Scientist: What surface does this minibinder cover on its target, a Nudix hydrolase from Lactobacillus?

The target sequence is MEILDLYDINRQKLPDQTMIRDQYQPKDTYRIACGVVIFNSQGQMLIQKRHQDKILFPGMWDISAAGSVISGESSQMAIERELKEELGLSVDFSNTRPKLTTHFPAGFCDFYTLELDVDLDELTLQKEEVTAVKWASLAEINQMIFAQEFIPYFSDFINLIAVMAKKHDLYYSED

The starting binder, 63 residues long, is DFLDLFDLDEDDGNLYENAKEAVEDQKEYLDEVLADDDFSDEEKEEARSEYWDLQIKLHMYFI

Modelled complex:
Amino acid sequence: MEILDLYDINRQKLPDQTMIRDQYQPKDTYRIACGVVIFNSQGQMLIQKRHQDKILFPGMWDISAAGSVISGESSQMAIERELKEELGLSVDFSNTRPKLTTHFPAGFCDFYTLELDVDLDELTLQKEEVTAVKWASLAEINQMIFAQEFIPYFSDFINLIAVMAKKHDLYYSED
Amino acid sequence: DFLDLFDLDEDDGNLYENAKEAVEDQKEYLDEVLADDDFSDEEKEEARSEYWDLQIKLHMYFI
Repeated sequence: MEILDLYDINRQKLPDQTMIRDQYQPKDTYRIACGVVIFNSQGQMLIQKRHQDKILFPGMWDISAAGSVISGESSQMAIERELKEELGLSVDFSNTRPKLTTHFPAGFCDFYTLELDVDLDELTLQKEEVTAVKWASLAEINQMIFAQEFIPYFSDFINLIAVMAKKHDLYYSED
Repeated sequence: DFLDLFDLDEDDGNLYENAKEAVEDQKEYLDEVLADDDFSDEEKEEARSEYWDLQIKLHMYFI
């Protein structure tokens, strides 16, 4: 049973307000989620396959790791925990800001990027959550979305996060 | 309203279990439609879309 802190529309923590994950969330409150996308040096994304027992999108492909920010965590702490739990990766995000934050009706989602050439055979998968991993090109991911084999992110989101993984601003440059 | 769509209210402590049941019921319906040759291809595709759309709507609450 995970306890989540609640925030207002301006992402200010509401004092003494929490919720139990997957239970009723009060109106005009917001929780925080996080995600990370890992790219290798060839520009491929590490993707994970959801377990068949997941209630939503069972057996479908998803980004590298994701989860809820539990009470008392920053989103940096949460993504460190999720990477270790789901993939067995220990990575320090304590001095890293998310590349972008999106909004959904119930909250905020902080997306991080990581460039890492990891040997997939050395990962330790959380078998209750993740059944497979692989490297996939953006073209392969967008084809999987079209075929309803991947969580149906907008293609523009997939492409944007890939660009932002290599950039610290929003502008084209000579390099 | 999401809560109205699933016959839920703010005091329902079983929101996840009710959403799980709704998804399971929709999947069972889809499987019945796909297995029954009396449904047209168009009706089968509609049932697939309903199941898919339900999952998208619920994803907003159960990341």

Colleague: It lies mostly across loops. One presents the target's Asp22 and Tyr24, another its hydrophobic Ile55, Leu56 and Phe57. The binder's third helix runs along the latter and ends near the target's Arg31 and Phe104. All structures here are computed, and each substitution's effect is inferred from a prediction rather than measured. Every round is compared with the reference, the best design so far.

Scientist: The first round changes the binder's Ala19 to Asn, Gln55 to Phe and Ile63 to Glu. What happens?

Colleague: The predicted effect is strongly negative, and the binder can no longer be placed reliably. Gln55 had hydrogen-bonded to the backbone of the target's Phe57, which a phenylalanine side chain cannot do, and Ile63 lay against the target's Phe104, a poor partner for a charge. Ala19 had no lasting target contact. The three effects cannot be separated.

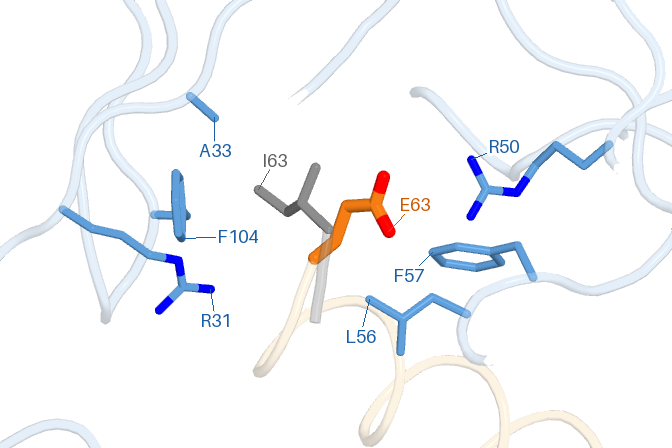
Ile63 to Glu near the target's Arg31, Phe57 and Phe104, with the old side chain gray, the new one orange and target residues blue. These views use one predicted model apiece and draw its polar contacts as dashes; some don't hold up in repeat predictions, and the text doesn't count them.

Scientist: What about Asn14 to Thr?

Colleague: It ranks about level with the reference. Neither residue in this binder loop consistently meets the target, and the loss of contacts from the binder's Leu3 and Tyr16 has no evident cost.

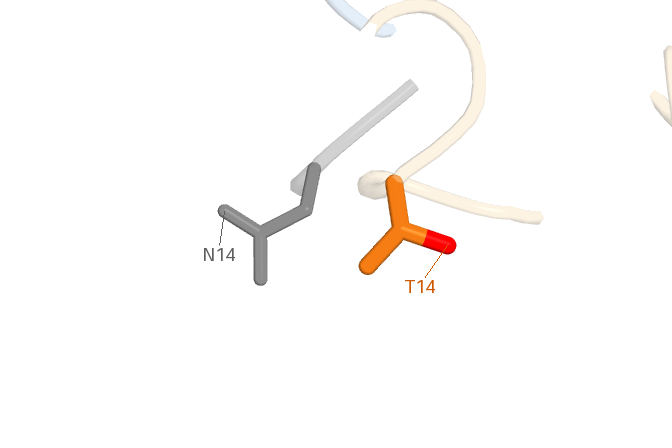
Asn14 to Thr, with no target residue close enough to draw.

Scientist: And Leu15 to Phe, in the second helix?

Colleague: That is predicted to boost binding and becomes the reference. Leu15 touched the target's Tyr24, whereas Phe15 has no regular target partner. The gain may be indirect: the binder's Tyr16, Val23 and His59 now reach the target's Gln23, Leu56 and Ile151, respectively, although other contacts with Tyr24 disappear.

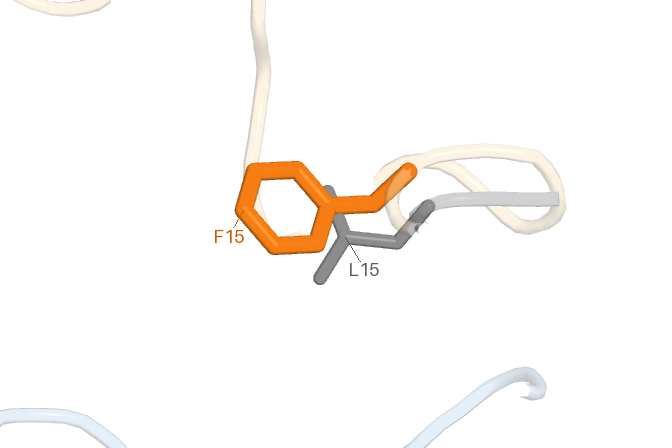
Leu15 to Phe, with the old binder laid onto the new pose and no target residue near enough to draw.

Scientist: How do Asp11 to Ala and Met60 to Pro fare together?

Colleague: The predicted effect is neutral. Binder position 11 trades the target's Lys27 for a faint touch on Tyr24. Pro60 keeps methionine's contact with the target's Phe104 but loses Cys109 and a backbone hydrogen bond to Arg31. Neither substitution is kept.

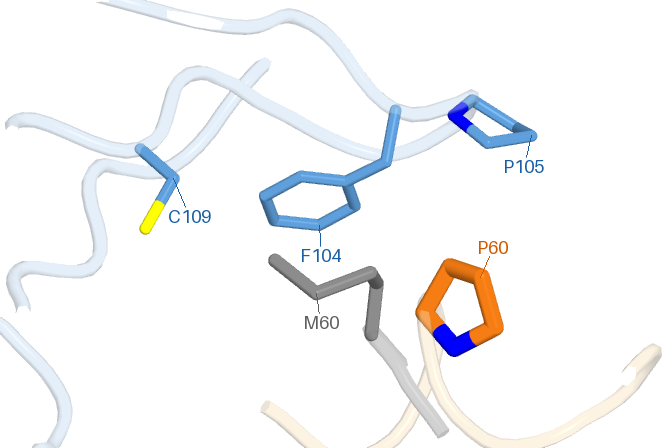
Met60 to Pro beside the target's Phe104, Pro105 and Cys109.

Scientist: Does Glu24 to Gln in the binder matter?

Colleague: Predicted binding is essentially unchanged. Both side chains only graze the target's Ile55, so the charge here seems unimportant.

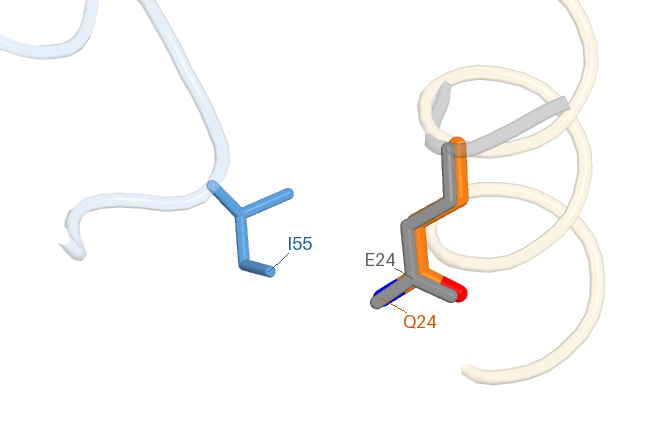
Glu24 to Gln beside the target's Ile55.

Scientist: Suppose Asn14 to Thr comes with Tyr16 to Lys and Asn18 to Asp?

Colleague: The trio ranks better, and all three are carried forward. Thr14 now touches the target's Gln23. Lys16 gives up tyrosine's contact there but stays against Asp22, adding a backbone hydrogen bond to it, as does the binder's Phe15. Asp18 accepts a hydrogen bond from the target's Tyr24, where asparagine had no lasting contact. This loop appears more firmly held, though no single substitution can take the credit.

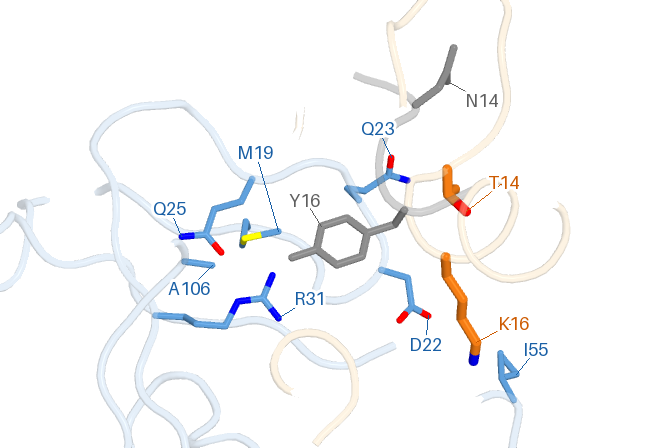
Tyr16 to Lys and Asn14 to Thr, with target residues including Asp22, Gln23 and Gln25.

Scientist: What do Phe6 to Ile and Leu8 to Gly do?

Colleague: They leave the ranking much as it was. Ile6, in the first helix, gains a glancing contact with the target's Tyr24, and loop position 8 skims that ring before and after. Both seem peripheral.

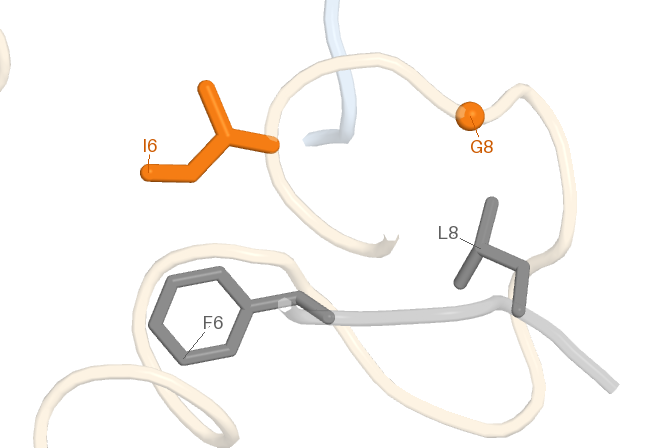
Phe6 to Ile and Leu8 to Gly, with the old binder laid onto the new pose and no target residue within drawing range.

Scientist: And Ile63 to Trp, at the binder's C-terminus?

Colleague: It is predicted to diminish binding sharply. In the reference, Ile63 sits against the target's Ala66, its backbone hydrogen-bonded to Arg21. Tryptophan instead meets Phe104, Cys109 and Phe111 and bonds to Arg31, while the binder's Phe15 and Asp18 lose their hydrogen bonds to the target. The bulky ring probably shifts the binder out of its fit.

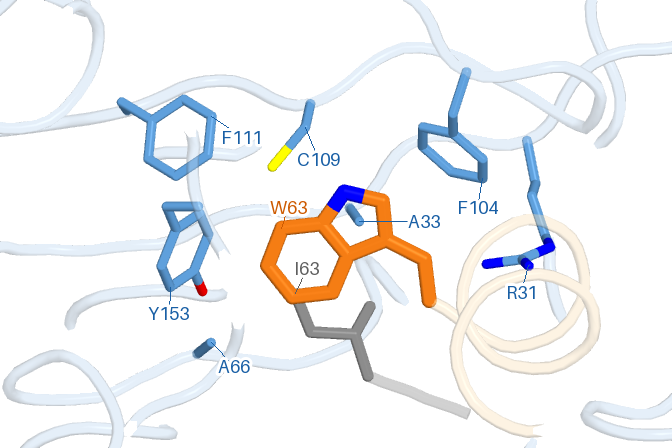
Ile63 to Trp among the target's Arg31, Ala66, Phe104, Cys109 and Phe111.

Scientist: Just before it in the chain, what about Tyr61 to Ile with Phe62 to Val?

Colleague: That pair ranks far worse. Ile61 keeps tyrosine's contact with the target's Ala106, but Val62 only brushes Arg21 and Leu56, where phenylalanine made a backbone hydrogen bond and a nonpolar contact, respectively. Neighbouring binder residues lose contacts too. Valine may be too small, and both replacements are beta-branched, which helices tend to disfavor.

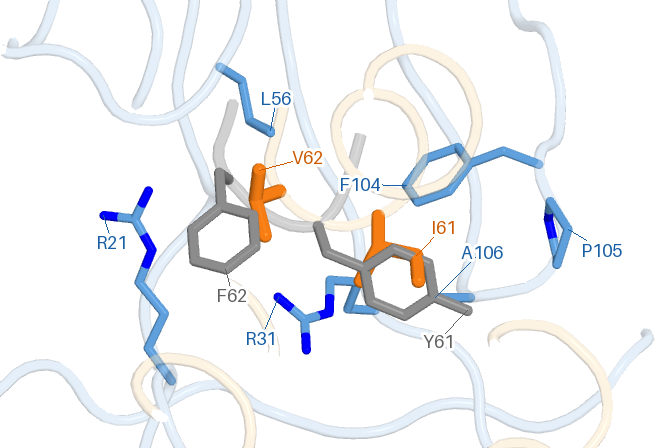
Tyr61 to Ile and Phe62 to Val near the target's Arg21, Leu56 and Ala106.

Scientist: What does Asp11 to Pro do?

Colleague: Its predicted effect is positive, making this the new reference. Asp11 had no persistent contact in the previous one, but proline rests against the target's Tyr24, and the binder's Lys16 reaches Ile55. Proline pairs well with aromatic rings and may stiffen this binder loop, which could explain why the earlier round with alanine showed no gain.

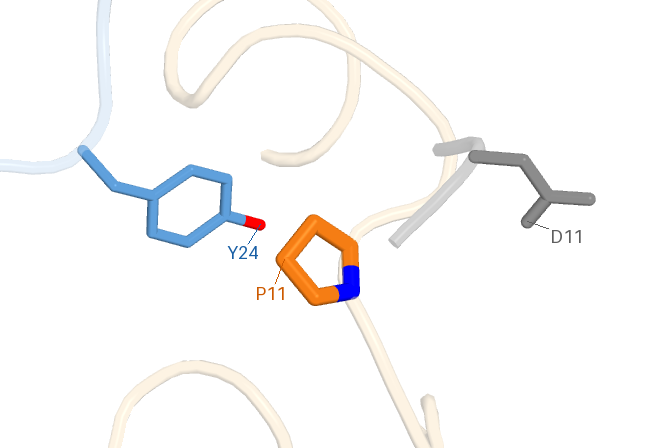
Asp11 to Pro beside the target's Tyr24, with the old binder laid onto the new pose.

Scientist: How about Lys16 to Tyr with Gln55 to Met?

Colleague: Together they are predicted to diminish binding. Tyr16 gains the target's Met19 and a hydrogen bond to Gln25, but loses Ile55 and the backbone bond to Asp22. Met55 still lies against the target's Leu56 and Phe57, yet lacks glutamine's amide to bond with the Phe57 backbone. Either lost bond could matter.

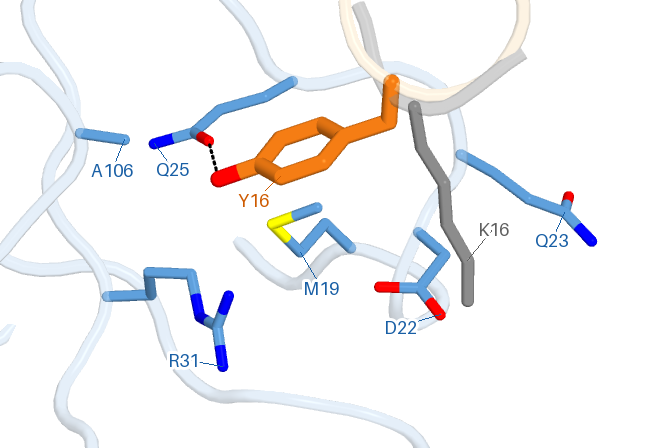
Lys16 to Tyr near the target's Met19, Asp22 and Gln25, with the old binder laid onto the new pose.

Scientist: And Tyr61 to Asp alone?

Colleague: The ranking hardly moves. The binder loses this residue's contact with the target's Ala106 but keeps its backbone hydrogen bond to Arg31. The ring seems dispensable, which points suspicion at Val62 in the earlier pair without clearing Ile61.

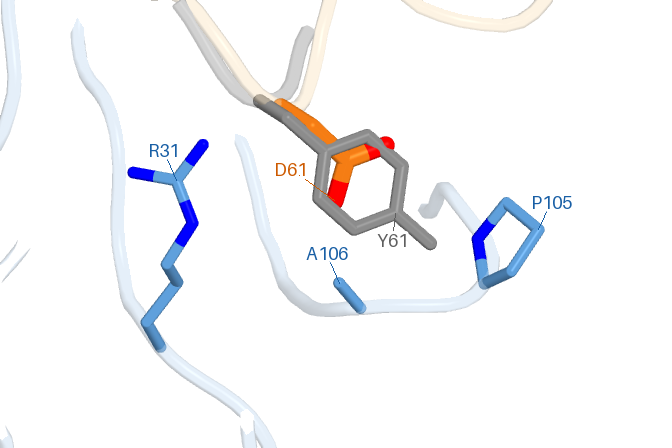
Tyr61 to Asp near the target's Arg31, Pro105 and Ala106.

Scientist: What comes of Leu58 to Val with Phe62 to His?

Colleague: A large negative effect is predicted. Val58 still touches the target's Leu56, but His62 leaves it and hydrogen-bonds to Asp22, keeping the backbone bond to Arg21. A shorter side chain and a more polar ring plausibly give Leu56 poorer hydrophobic cover, though the share of each is unknown.

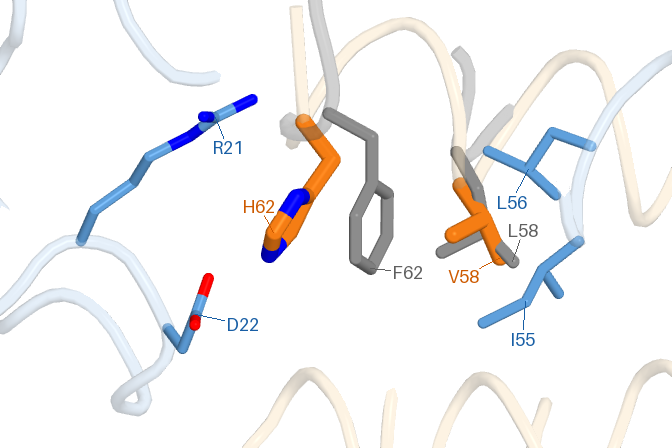
Phe62 to His and Leu58 to Val near the target's Arg21, Asp22, Ile55 and Leu56.

Scientist: Take Lys16 to Met, Lys20 to Glu and Trp52 to Leu. What then?

Colleague: No real change in binding is predicted. Met16 preserves the backbone bond to the target's Asp22, and Glu20 touches Ile55 as lysine did. Leu52, in the third helix, keeps the target's Pro152 but gives up its Phe57, Met60 and Gln148. Unless effects cancel, neither the positive charges nor the large ring is essential.

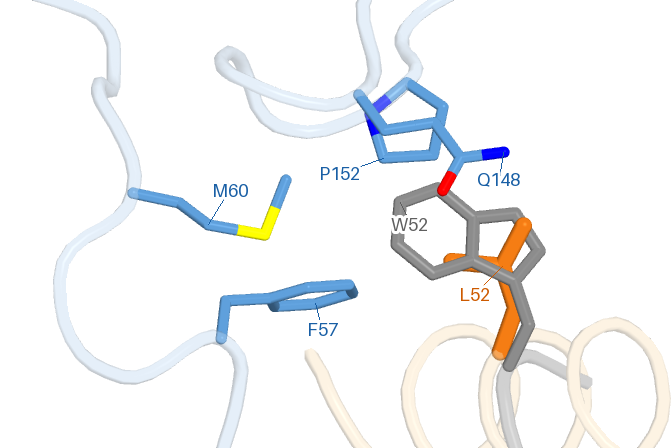
Trp52 to Leu beside the target's Phe57, Met60, Gln148 and Pro152.

Scientist: What about Leu58 to Asn by itself?

Colleague: It ranks much worse, even though position 58 still touches the target's Leu56 and the binder's Lys16 gains a salt bridge to Asp22. The contacts alone don't explain this. A polar amide probably suits the greasy Leu56 poorly, and asparagine, like valine, favors a helix less than leucine does.

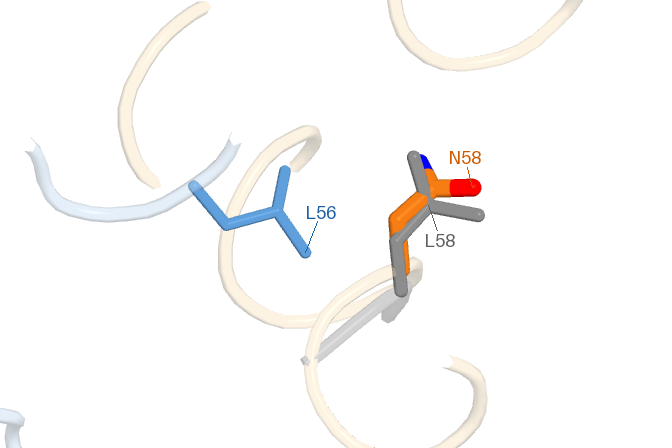
Leu58 to Asn beside the target's Leu56.

Scientist: And Asp18 to Phe?

Colleague: The predicted effect is negative. Aspartate lay against the target's Tyr24 and hydrogen-bonded to it, while phenylalanine cannot make that bond and scarcely reaches the ring. This position appears to prefer a small hydrogen-bond acceptor.

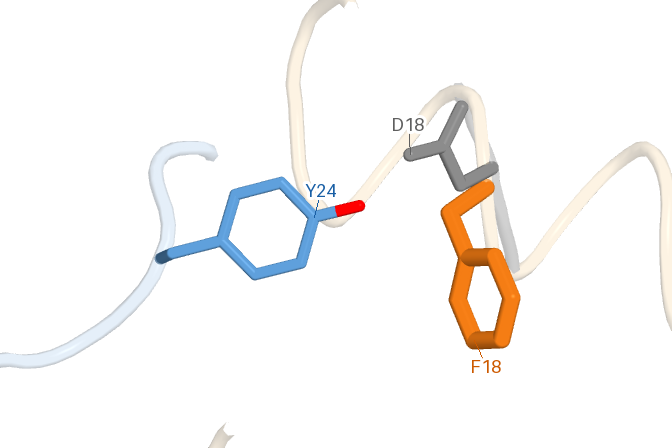
Asp18 to Phe beside the target's Tyr24.

Scientist: How does Lys20 to Arg with Met60 to Asn compare?

Colleague: It ranks worse than the reference. Arg20 keeps the contact with the target's Ile55, but Asn60 exchanges Phe104 and Cys109 for Pro105, and the binder's Tyr61 loses its bond to Arg31. Since proline stayed against Phe104 and was tolerated, a nonpolar residue may be what position 60 needs, although arginine could contribute.

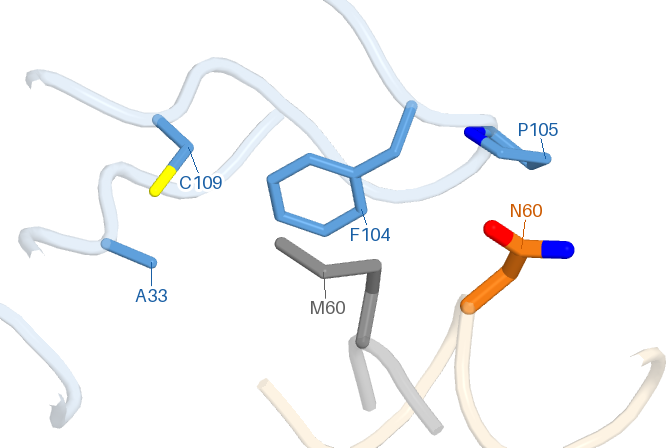
Met60 to Asn near the target's Ala33, Phe104, Pro105 and Cys109.

Scientist: And Trp52 to Met with Ile63 to Leu?

Colleague: This pair is predicted to boost binding, and both are kept. Met52 retains the target's Phe57 and Pro152 while releasing its Met60 and Gln148. Leu63 keeps Ala66 and the backbone bond to Arg21, adding Gly67 and a backbone bond to Ser68. The binder's Ile56, His59 and Tyr61 also gain contacts. The third helix may seat more snugly, through either substitution or both.

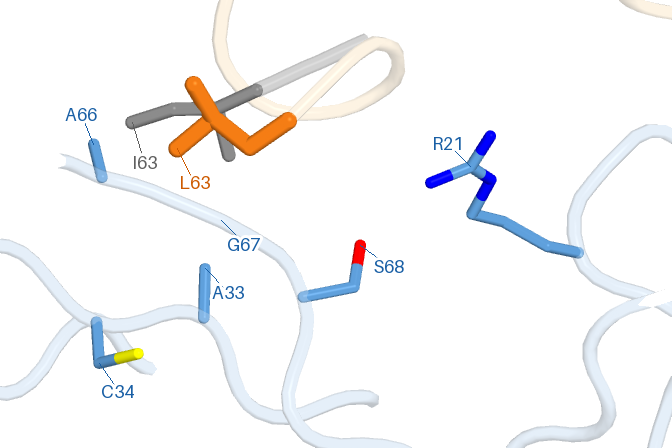
Ile63 to Leu among the target's Arg21, Ala66, Gly67 and Ser68.

Scientist: Which design comes out best overall?

Colleague: That one, with Pro11, Thr14, Phe15, Lys16, Asp18, Met52 and Leu63. It ranks far better than the start and its interface is confidently predicted, though real binding remains unknown.

Its sequence is DFLDLFDLDEPDGTFKEDAKEAVEDQKEYLDEVLADDDFSDEEKEEARSEYMDLQIKLHMYFL

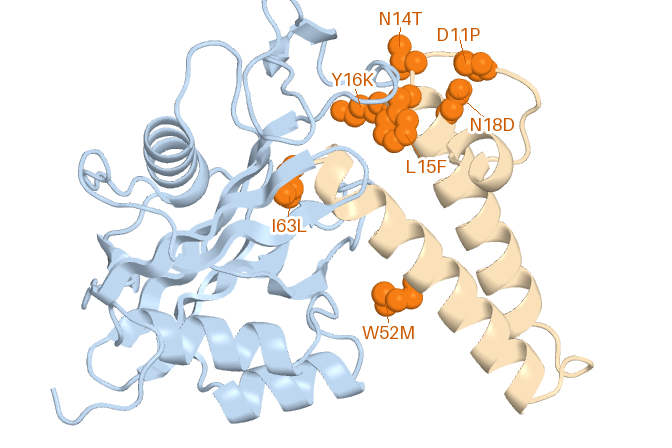
The final complex, with the target pale blue, the binder pale orange and side chains that differ from the start as orange spheres.

Scientist: So what does this target want from a binder?

Colleague: The predictions favor a grip on two regions. At the target's Asp22 to Tyr24 loop, they favor binder Pro11 and Phe15 against Tyr24, a small acceptor such as Asp18 bonding to it, and backbone hydrogen bonds from positions 15 and 16 to Asp22.

Along the third helix, they favor hydrophobic cover: binder Leu58 and Phe62 on the target's Leu56, Met52 and Ile56 on its Phe57 and Pro152, and a nonpolar residue at 60 on its Phe104. Binder Gln55 supplies a hydrogen bond to the Phe57 backbone, and a medium aliphatic residue such as Leu63 suits the site by the target's Ala66.

They argue most clearly against asparagine at binder position 58, tryptophan at 63 and phenylalanine at 18. Combined substitutions also caution against losing Gln55, putting a polar residue at 60, or making 62 smaller or more polar. A new salt bridge to the target's Asp22 is not predicted to make up for poorer hydrophobic cover.